The target was a copper amine oxidase-like N-terminal domain-containing protein from Caldisericota, possibly a single domain of it. The site lay across several strands and their loops, a hydrophobic surface mixed with charged side chains.

Target sequence: MPVNFIPKTKIVLQVGNSVALVNDKTVKLDASPKIVKDRTLVPLRFIAEAFGADVQWNSVFKLVIIKLQDKEIILQIGTSYASVGDKKYILDTAPIIDKGYTMVPIRFIAEALNSSVEWDSTTKTVTIVYPK

The starting design, a 93-residue helical minibinder: MSLFKYKDISKKEFKELFESVEDLVEFLRKNGLDKKADFVEEELGGDLRMAMLILYFLMLMGEPDDVDEEKKEVAKEVVEAVAKAAEKKRKKR

This is the structural model for those sequences.
Amino acid sequence: MPVNFIPKTKIVLQVGNSVALVNDKTVKLDASPKIVKDRTLVPLRFIAEAFGADVQWNSVFKLVIIKLQDKEIILQIGTSYASVGDKKYILDTAPIIDKGYTMVPIRFIAEALNSSVEWDSTTKTVTIVYPK
Amino acid sequence: MSLFKYKDISKKEFKELFESVEDLVEFLRKNGLDKKADFVEEELGGDLRMAMLILYFLMLMGEPDDVDEEKKEVAKEVVEAVAKAAEKKRKKR
Repeated sequence: MPVNFIPKTKIVLQVGNSVALVNDKTVKLDASPKIVKDRTLVPLRFIAEAFGADVQWNSVFKLVIIKLQDKEIILQIGTSYASVGDKKYILDTAPIIDKGYTMVPIRFIAEALNSSVEWDSTTKTVTIVYPK
Repeated sequence: MSLFKYKDISKKEFKELFESVEDLVEFLRKNGLDKKADFVEEELGGDLRMAMLILYFLMLMGEPDDVDEEKKEVAKEVVEAVAKAAEKKRKKR
């Protein structure tokens, strides 16, 4: 086993459903996943904190700042640009705020949070596992 | 490379100039930049790492139109002052 083993965390979300599963336990969401411009958007803070990240908000510049392990991630509401570690990342669609919560495309979750993400278009279900 | 001339400050160089947000604030006040010091204290607060990350992010991208332009300009001026301090320290080495 690696010295820095991180137990896996599994999150199951469904478009339009305010109930998620975190390691098979039900959790209520304040902002459920939704489809915008053919992209599935998910609540970033909920997911990041479930993976043990520290998440901070800067209201002056509308920034979400995430620290997960040794990685620092910054994104801005209304722009498609993010900083992931020391690298620039362009999101499929700009982050939005829904019911006071930042929503991001599921591809961003996979890339920025080192996660595997599965989308089931029939059930509109997102399954996220961290770490990958 | 940075898109702006005065943004080329490594995290190591920043830490060599300032060990805390209080050190950065004191630097700004000593250089007659009290409004910039107030900005760092009030808007970027917390710790030096957070302030640095916010400033660095703002230097890398254009801000959305609905962000306070005065605060954007103050942030740029703080970055410029820090970059000049880093330049001076490099020349002393």

Every structure and binding effect described here was computed, not measured. Each step made replacements in the best design so far, called the reference, and was compared with it. Target residues are always marked as such, and all others belong to the binder.

Step 1 made Arg49Glu and Ile54Met in helix 4. Arg49 had formed a salt bridge with target Glu72 close to target Lys67, and Ile54 had touched target Asn58, Phe61 and Leu63. The predicted verdict was essentially unchanged binding, so the reference stayed. Glu49 paired with target Lys67 but sat near target Glu72, apparently trading one attraction and repulsion for another. Met54 lost target Phe61.

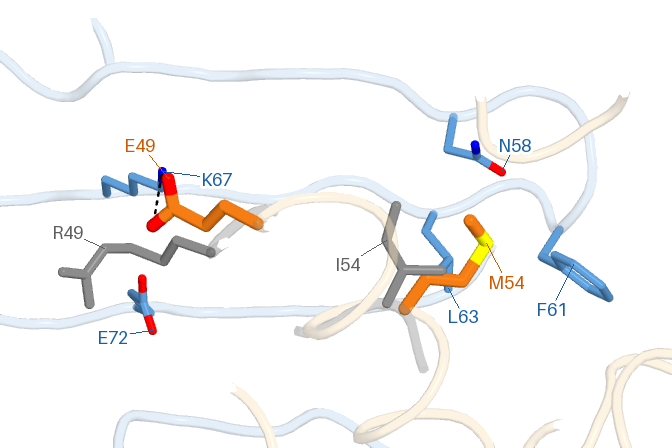
Ile54Met and Arg49Glu near target Phe61, Lys67 and Glu72, with old side chains gray, new ones orange and target residues blue. The close-ups each come from a single predicted structure, whose polar contacts are dashed; the text follows the consensus of the predictions, so the two can differ.

Step 2 combined Glu43Asp, Leu53Phe, Leu58Glu and Met61Trp. Glu43 had met target Asn58 and Val60, while the others touched target Glu72, Phe61 and Tyr81, respectively. The computed result was a loss relative to the reference. The binder could not be placed reliably, though a carboxylate beside target Phe61 was a plausible liability.

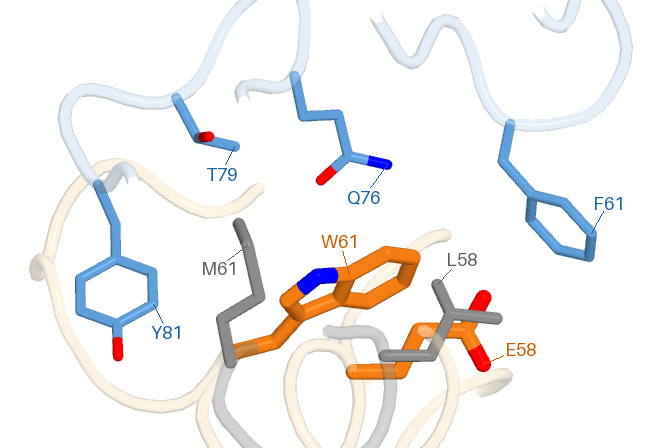
Met61Trp and Leu58Glu with target Phe61 and Tyr81.

Step 3 tried Lys11Tyr, Leu53Met and Leu58Tyr. Lys11 had salt-bridged target Glu72, which Leu53 also touched, and Leu58 had rested on target Phe61. Binding was expected to be weaker than the reference's. The geometry was uncertain, but losing the salt bridge may have contributed.

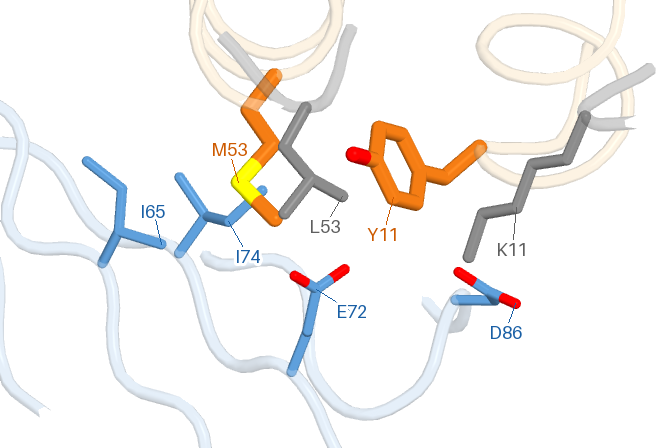
Leu53Met and Lys11Tyr with target Glu72, Ile74 and Asp86.

Step 4 made Phe57Leu and Leu60Ala. Phe57 had covered target Leu63, Ile74, Leu75, Gln76, Ala82 and Ser83, whereas Leu60 had no consistent partner. The predicted outcome was a loss of affinity. No dependable complex emerged, but leucine may have been too small to replace the ring.

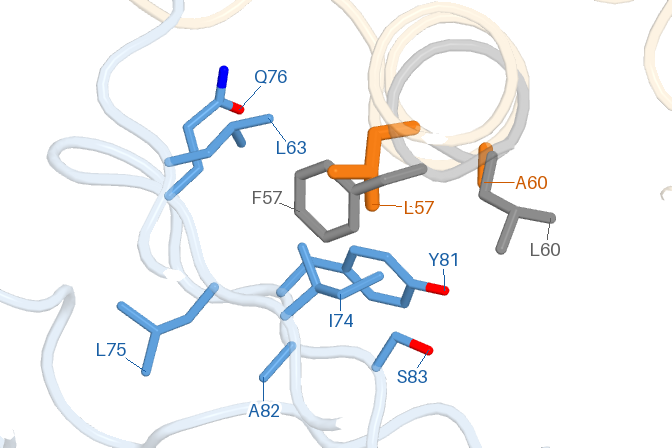
Phe57Leu and Leu60Ala with target Leu63, Ile74 and Ala82.

Step 5 paired Met50Arg with Pro64Phe. Met50 had lain against target Gln56 and Ile65, and Pro64, in a loop, against target Thr79. Modelled binding was impaired, and the binder's position was unclear. A charge may have been unwelcome beside the target's hydrophobic Ile65.

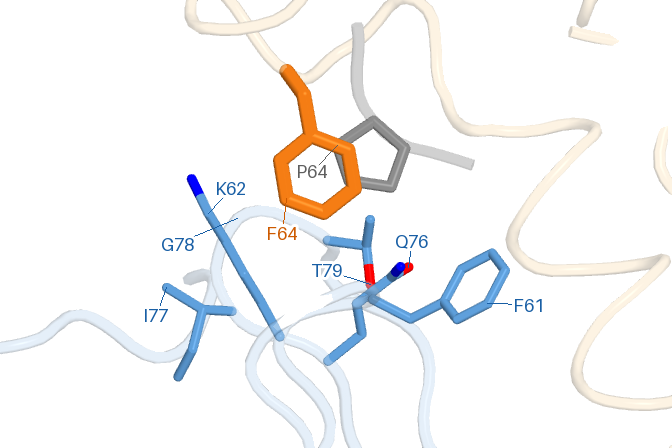
Pro64Phe with target Phe61, Gln76 and Thr79.

Step 6 introduced Ile54Phe, Phe57Trp and Lys72Phe. Ile54 and Phe57 had shared target Leu63, while the binder's Lys72 had no lasting contact. With these introduced, predicted affinity fell. Larger rings may have crowded the interface, though there was no trustworthy structure to confirm it.

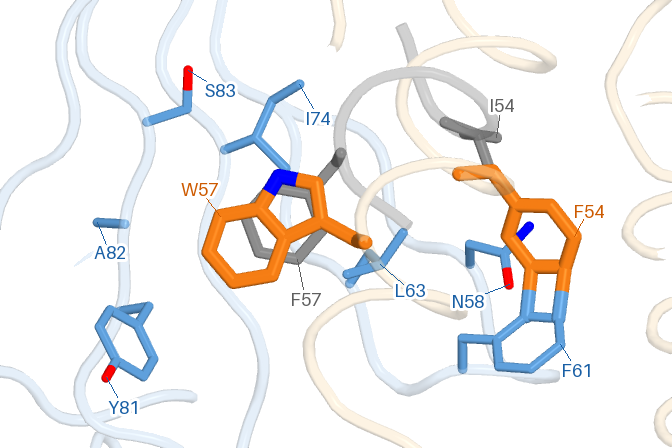
Phe57Trp and Ile54Phe with target Phe61, Leu63 and Ile74.

Step 7 combined Glu43Leu, Leu53Tyr, Lys71Met and Lys72Leu. Glu43 and Lys71 had touched target Val60, Leu53 had touched target Glu72, and Lys72 had no partner. The computed verdict was reduced binding. Without a reliable arrangement, the contacts offered no explanation.

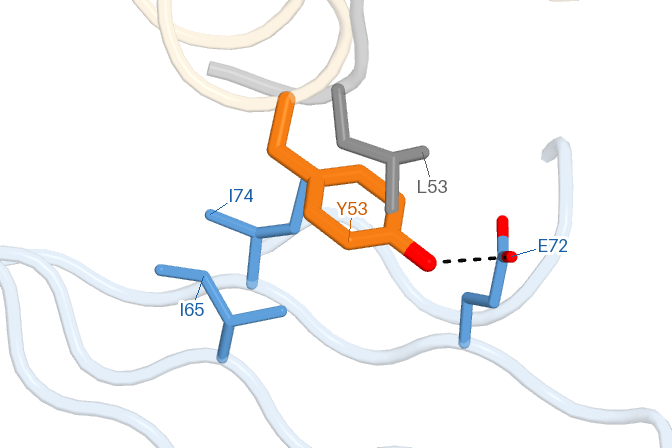
Leu53Tyr with target Ile65, Glu72 and Ile74.

Step 8 made Lys36Gln and Leu44Phe in helix 3. Only Leu44 had engaged the target, at its Phe61. The predicted result was a gain, and this design became the reference. Gln36 remained unengaged, Phe44 only grazed target Asn58, and Glu43 lost its backbone hydrogen bond to that residue, so the contacts did not explain the gain.

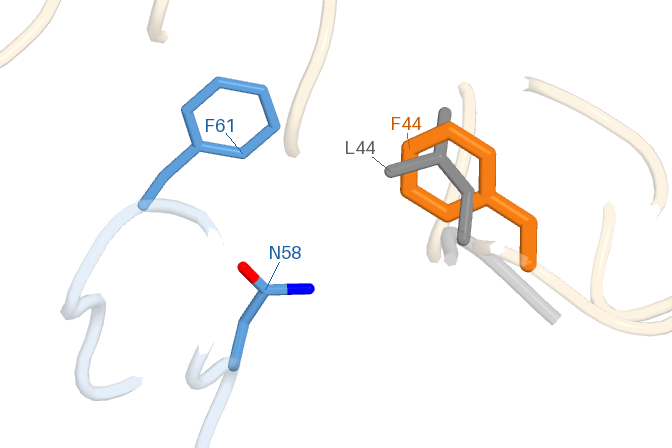
Leu44Phe with target Asn58 and Phe61.

Step 9 tried Leu53Arg and Leu58Phe. Leu53 had touched target Glu72 and Ile74, and Leu58 target Phe61. Binding was expected to be weaker than the reference's. Phe58 kept its partner, while Arg53 salt-bridged target Glu72 but left target Ile74 and approached target Lys67. In this setting, lost packing and repulsion may have outweighed the bridge.

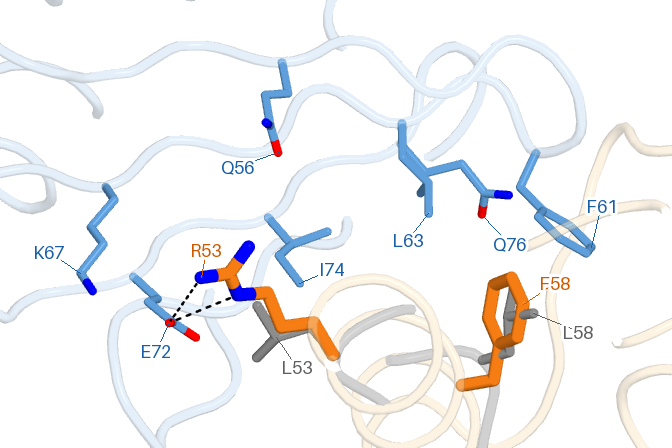
Leu53Arg and Leu58Phe with target Phe61, Lys67 and Glu72.

Step 10 combined Lys11Ser, Met50Thr, Glu63Lys and Val67Thr. Lys11 had bridged target Glu72 and Asp86, Met50 had touched target Gln56 and Ile65, and both loop residues had met target Phe61. The prediction was a large loss of affinity, with no credible placement. Stripping salt bridges and hydrophobic surface together was a likely cause.

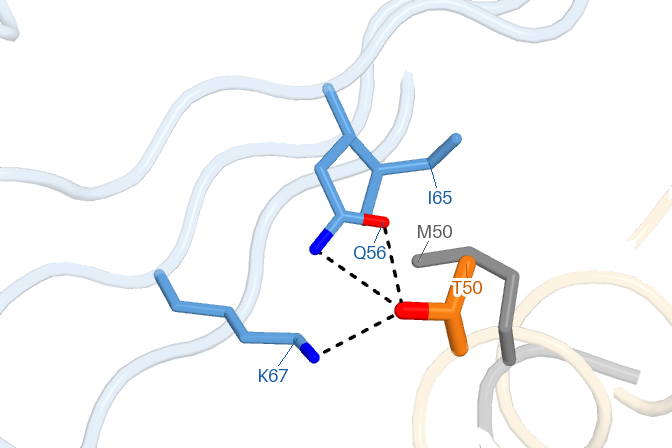
Met50Thr with target Gln56, Ile65 and Lys67.

Step 11 made Leu58Phe, Asp66Met and Ala75Leu. Leu58 and helix 5's Ala75 had touched target Phe61, and Asp66 had salt-bridged target Lys62. Modelled binding improved, and all three were kept. Each new side chain contacted target Phe61, as did Phe44, although Val67 let go. Phe58 also reached target Leu63, and Asp65 gained a backbone hydrogen bond to target Gln76. Fuller burial of the target's ring probably repaid the lost bridge.

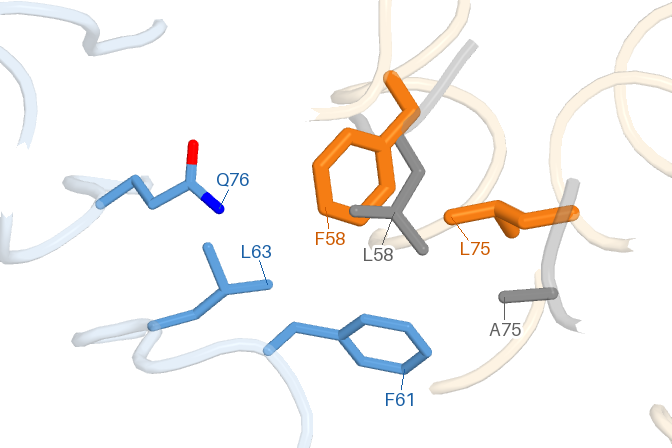
Leu58Phe and Ala75Leu with target Phe61 and Leu63.

Step 12 tried Leu53Met, Phe58Tyr, Leu60Met and Asp65Trp. Leu53 had touched target Glu72, Phe58 target Phe61 and Leu63, Leu60 target Lys87 and Lys88, and Asp65 target Gln76. Predicted affinity fell sharply. Both methionines and Trp65 found partners, but Tyr58 lost its hold on the target, suggesting that its hydroxyl suited this hydrophobic spot poorly.

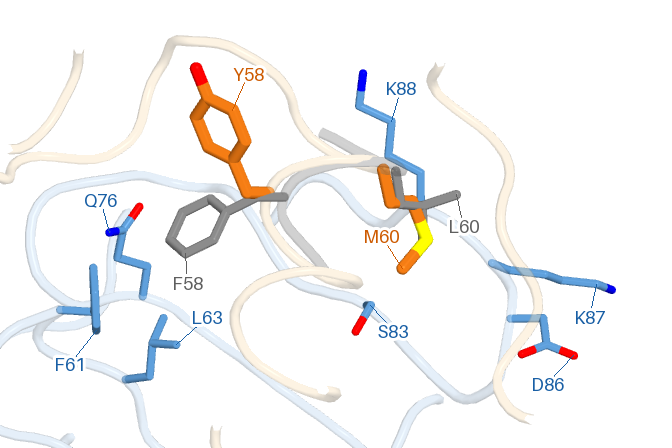
Leu60Met and Phe58Tyr with target Phe61, Leu63 and Lys87.

Step 13 introduced Ile54Phe, Phe58Tyr and Leu75Phe, all at positions that had touched target Phe61. The computed verdict was greatly reduced binding. The complex was too uncertain to read, but crowding around that ring seemed plausible.

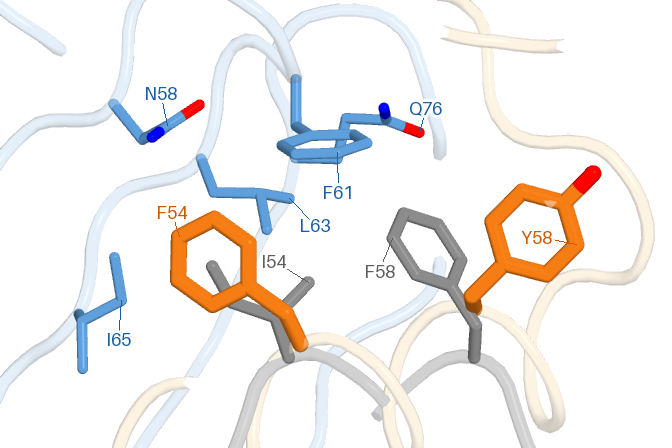
Ile54Phe and Phe58Tyr with target Phe61, Leu63 and Ile65.

Step 14 combined Leu53Arg, Ile54Val and Pro64Phe. Leu53 had touched target Glu72, Ile54 had spanned target Asn58, Phe61, Leu63 and Ile65, and Pro64 by now had no regular partner. The predicted result was a gain, giving a new reference. Arg53 salt-bridged target Glu72, hydrogen-bonded to target Gln56 and lay against target Ile65. Val54 retained target Phe61 and Leu63, and Phe64 stayed unengaged. Since Arg53 had also appeared in step 9's loss, context probably mattered, perhaps through room left by the smaller valine.

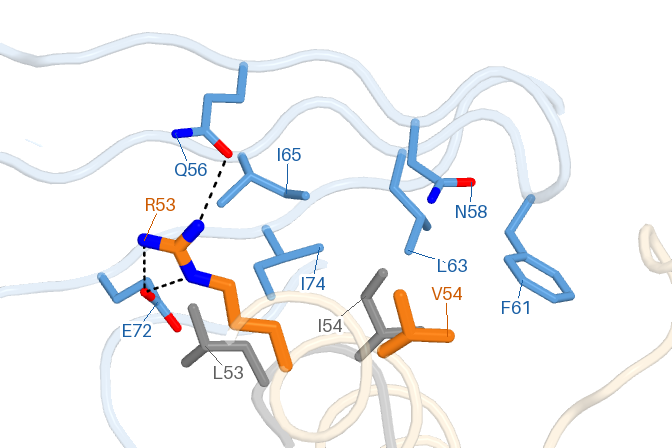
Ile54Val and Leu53Arg with target Gln56, Leu63, Ile65 and Glu72.

Step 15 made Phe39Leu, Arg53Val and Tyr56Lys. Phe39 had touched target Phe61, Arg53 had held the contacts just described, and Tyr56 had brushed target Gly85 and Asp86. Binding was expected to be weaker than the reference's. Lys56 bridged target Asp86 and Val53 met target Ile65 and Ile74, apparently too little to offset Leu39's disengagement and the loss of arginine's polar bonds.

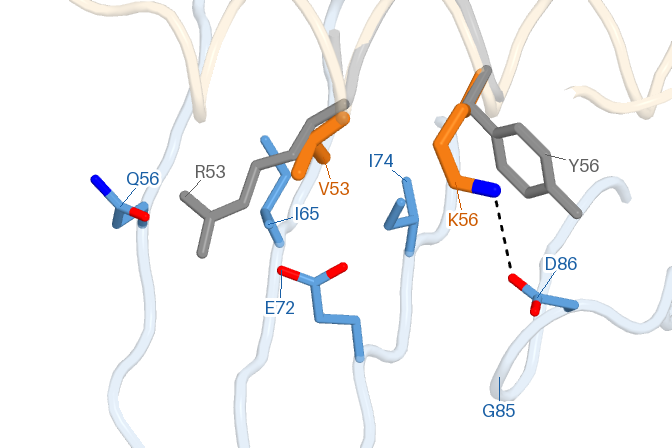
Arg53Val and Tyr56Lys with target Ile65, Glu72 and Asp86.

Step 16 tried Asp23Glu and Lys88Glu in the binder's helices 2 and 5, where neither residue had a stable target contact. The prediction was about the same affinity, so neither was kept. The new residues also stayed off the interface, which probably explained the tie.

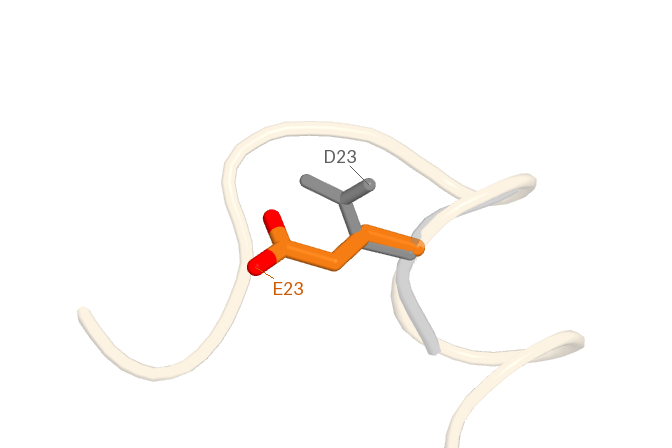
Asp23Glu, with no target residue near enough to draw.

Step 17 combined Lys11His, Lys15Asp, Asn31Gln and Val74Pro. Lys11 had salt-bridged target Glu72 and made a backbone hydrogen bond to target Asp86, Lys15 had grazed target Glu72, and the others were unengaged. Modelled binding improved, and all four were kept. His11 preserved the hydrogen bond and leaned on target Glu72, which now paired with Arg49, while the other three made no lasting contact. Fewer lysines competing for that glutamate may have helped, but no replacement was isolated.

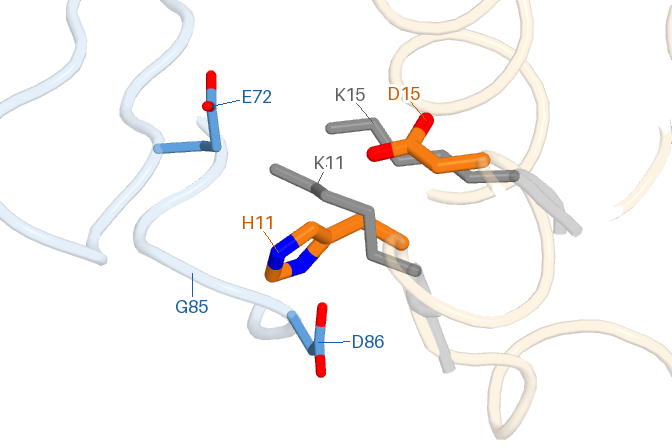
Lys11His and Lys15Asp with target Glu72, Gly85 and Asp86.

That design, carrying the replacements from steps 8, 11, 14 and 17, was the best overall and was predicted to bind far better than the start, with a confidently modelled interface.

Its sequence: MSLFKYKDISHKEFDELFESVEDLVEFLRKQGLDKQADFVEEEFGGDLRMAMRVLYFFMLMGEFDMVDEEKKEPLKEVVEAVAKAAEKKRKKR

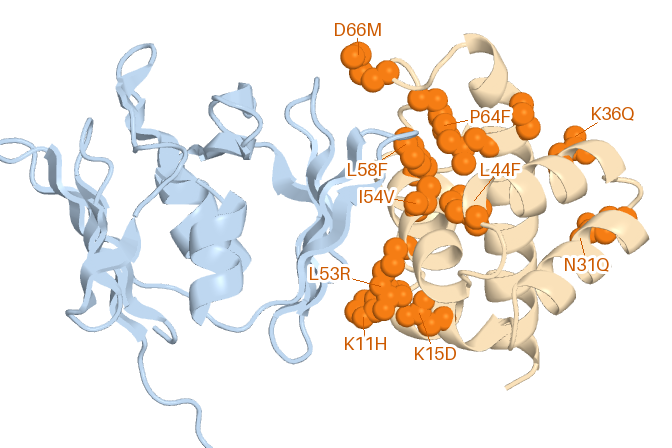
The final complex, with the target pale blue, the binder pale orange and side chains that differ from the start as orange spheres.

The predictions favored a hydrophobic enclosure for target Phe61, built from Phe44, Val54, Phe58, Val67 and Leu75. Helix 4 carried most of the remaining interface, with Met50 on target Ile65, Phe57 across target Leu63 and Ile74, and Leu60 and Met61 around target Ser83. On the charged side, the favored design offered Arg49 and Arg53 to target Glu72, despite target Lys67 nearby, and hydrogen bonds from His11 and Tyr56 to target Asp86.

The predictions disfavored designs that replaced Met50 or Phe57, put tyrosine or glutamate at binder position 58, or put an aromatic ring at 53 or 54. Because replacements always came in groups, these were trends and not proven individual effects. Leu53Arg, Leu58Phe and Pro64Phe each appeared in a predicted loss before being kept in different company.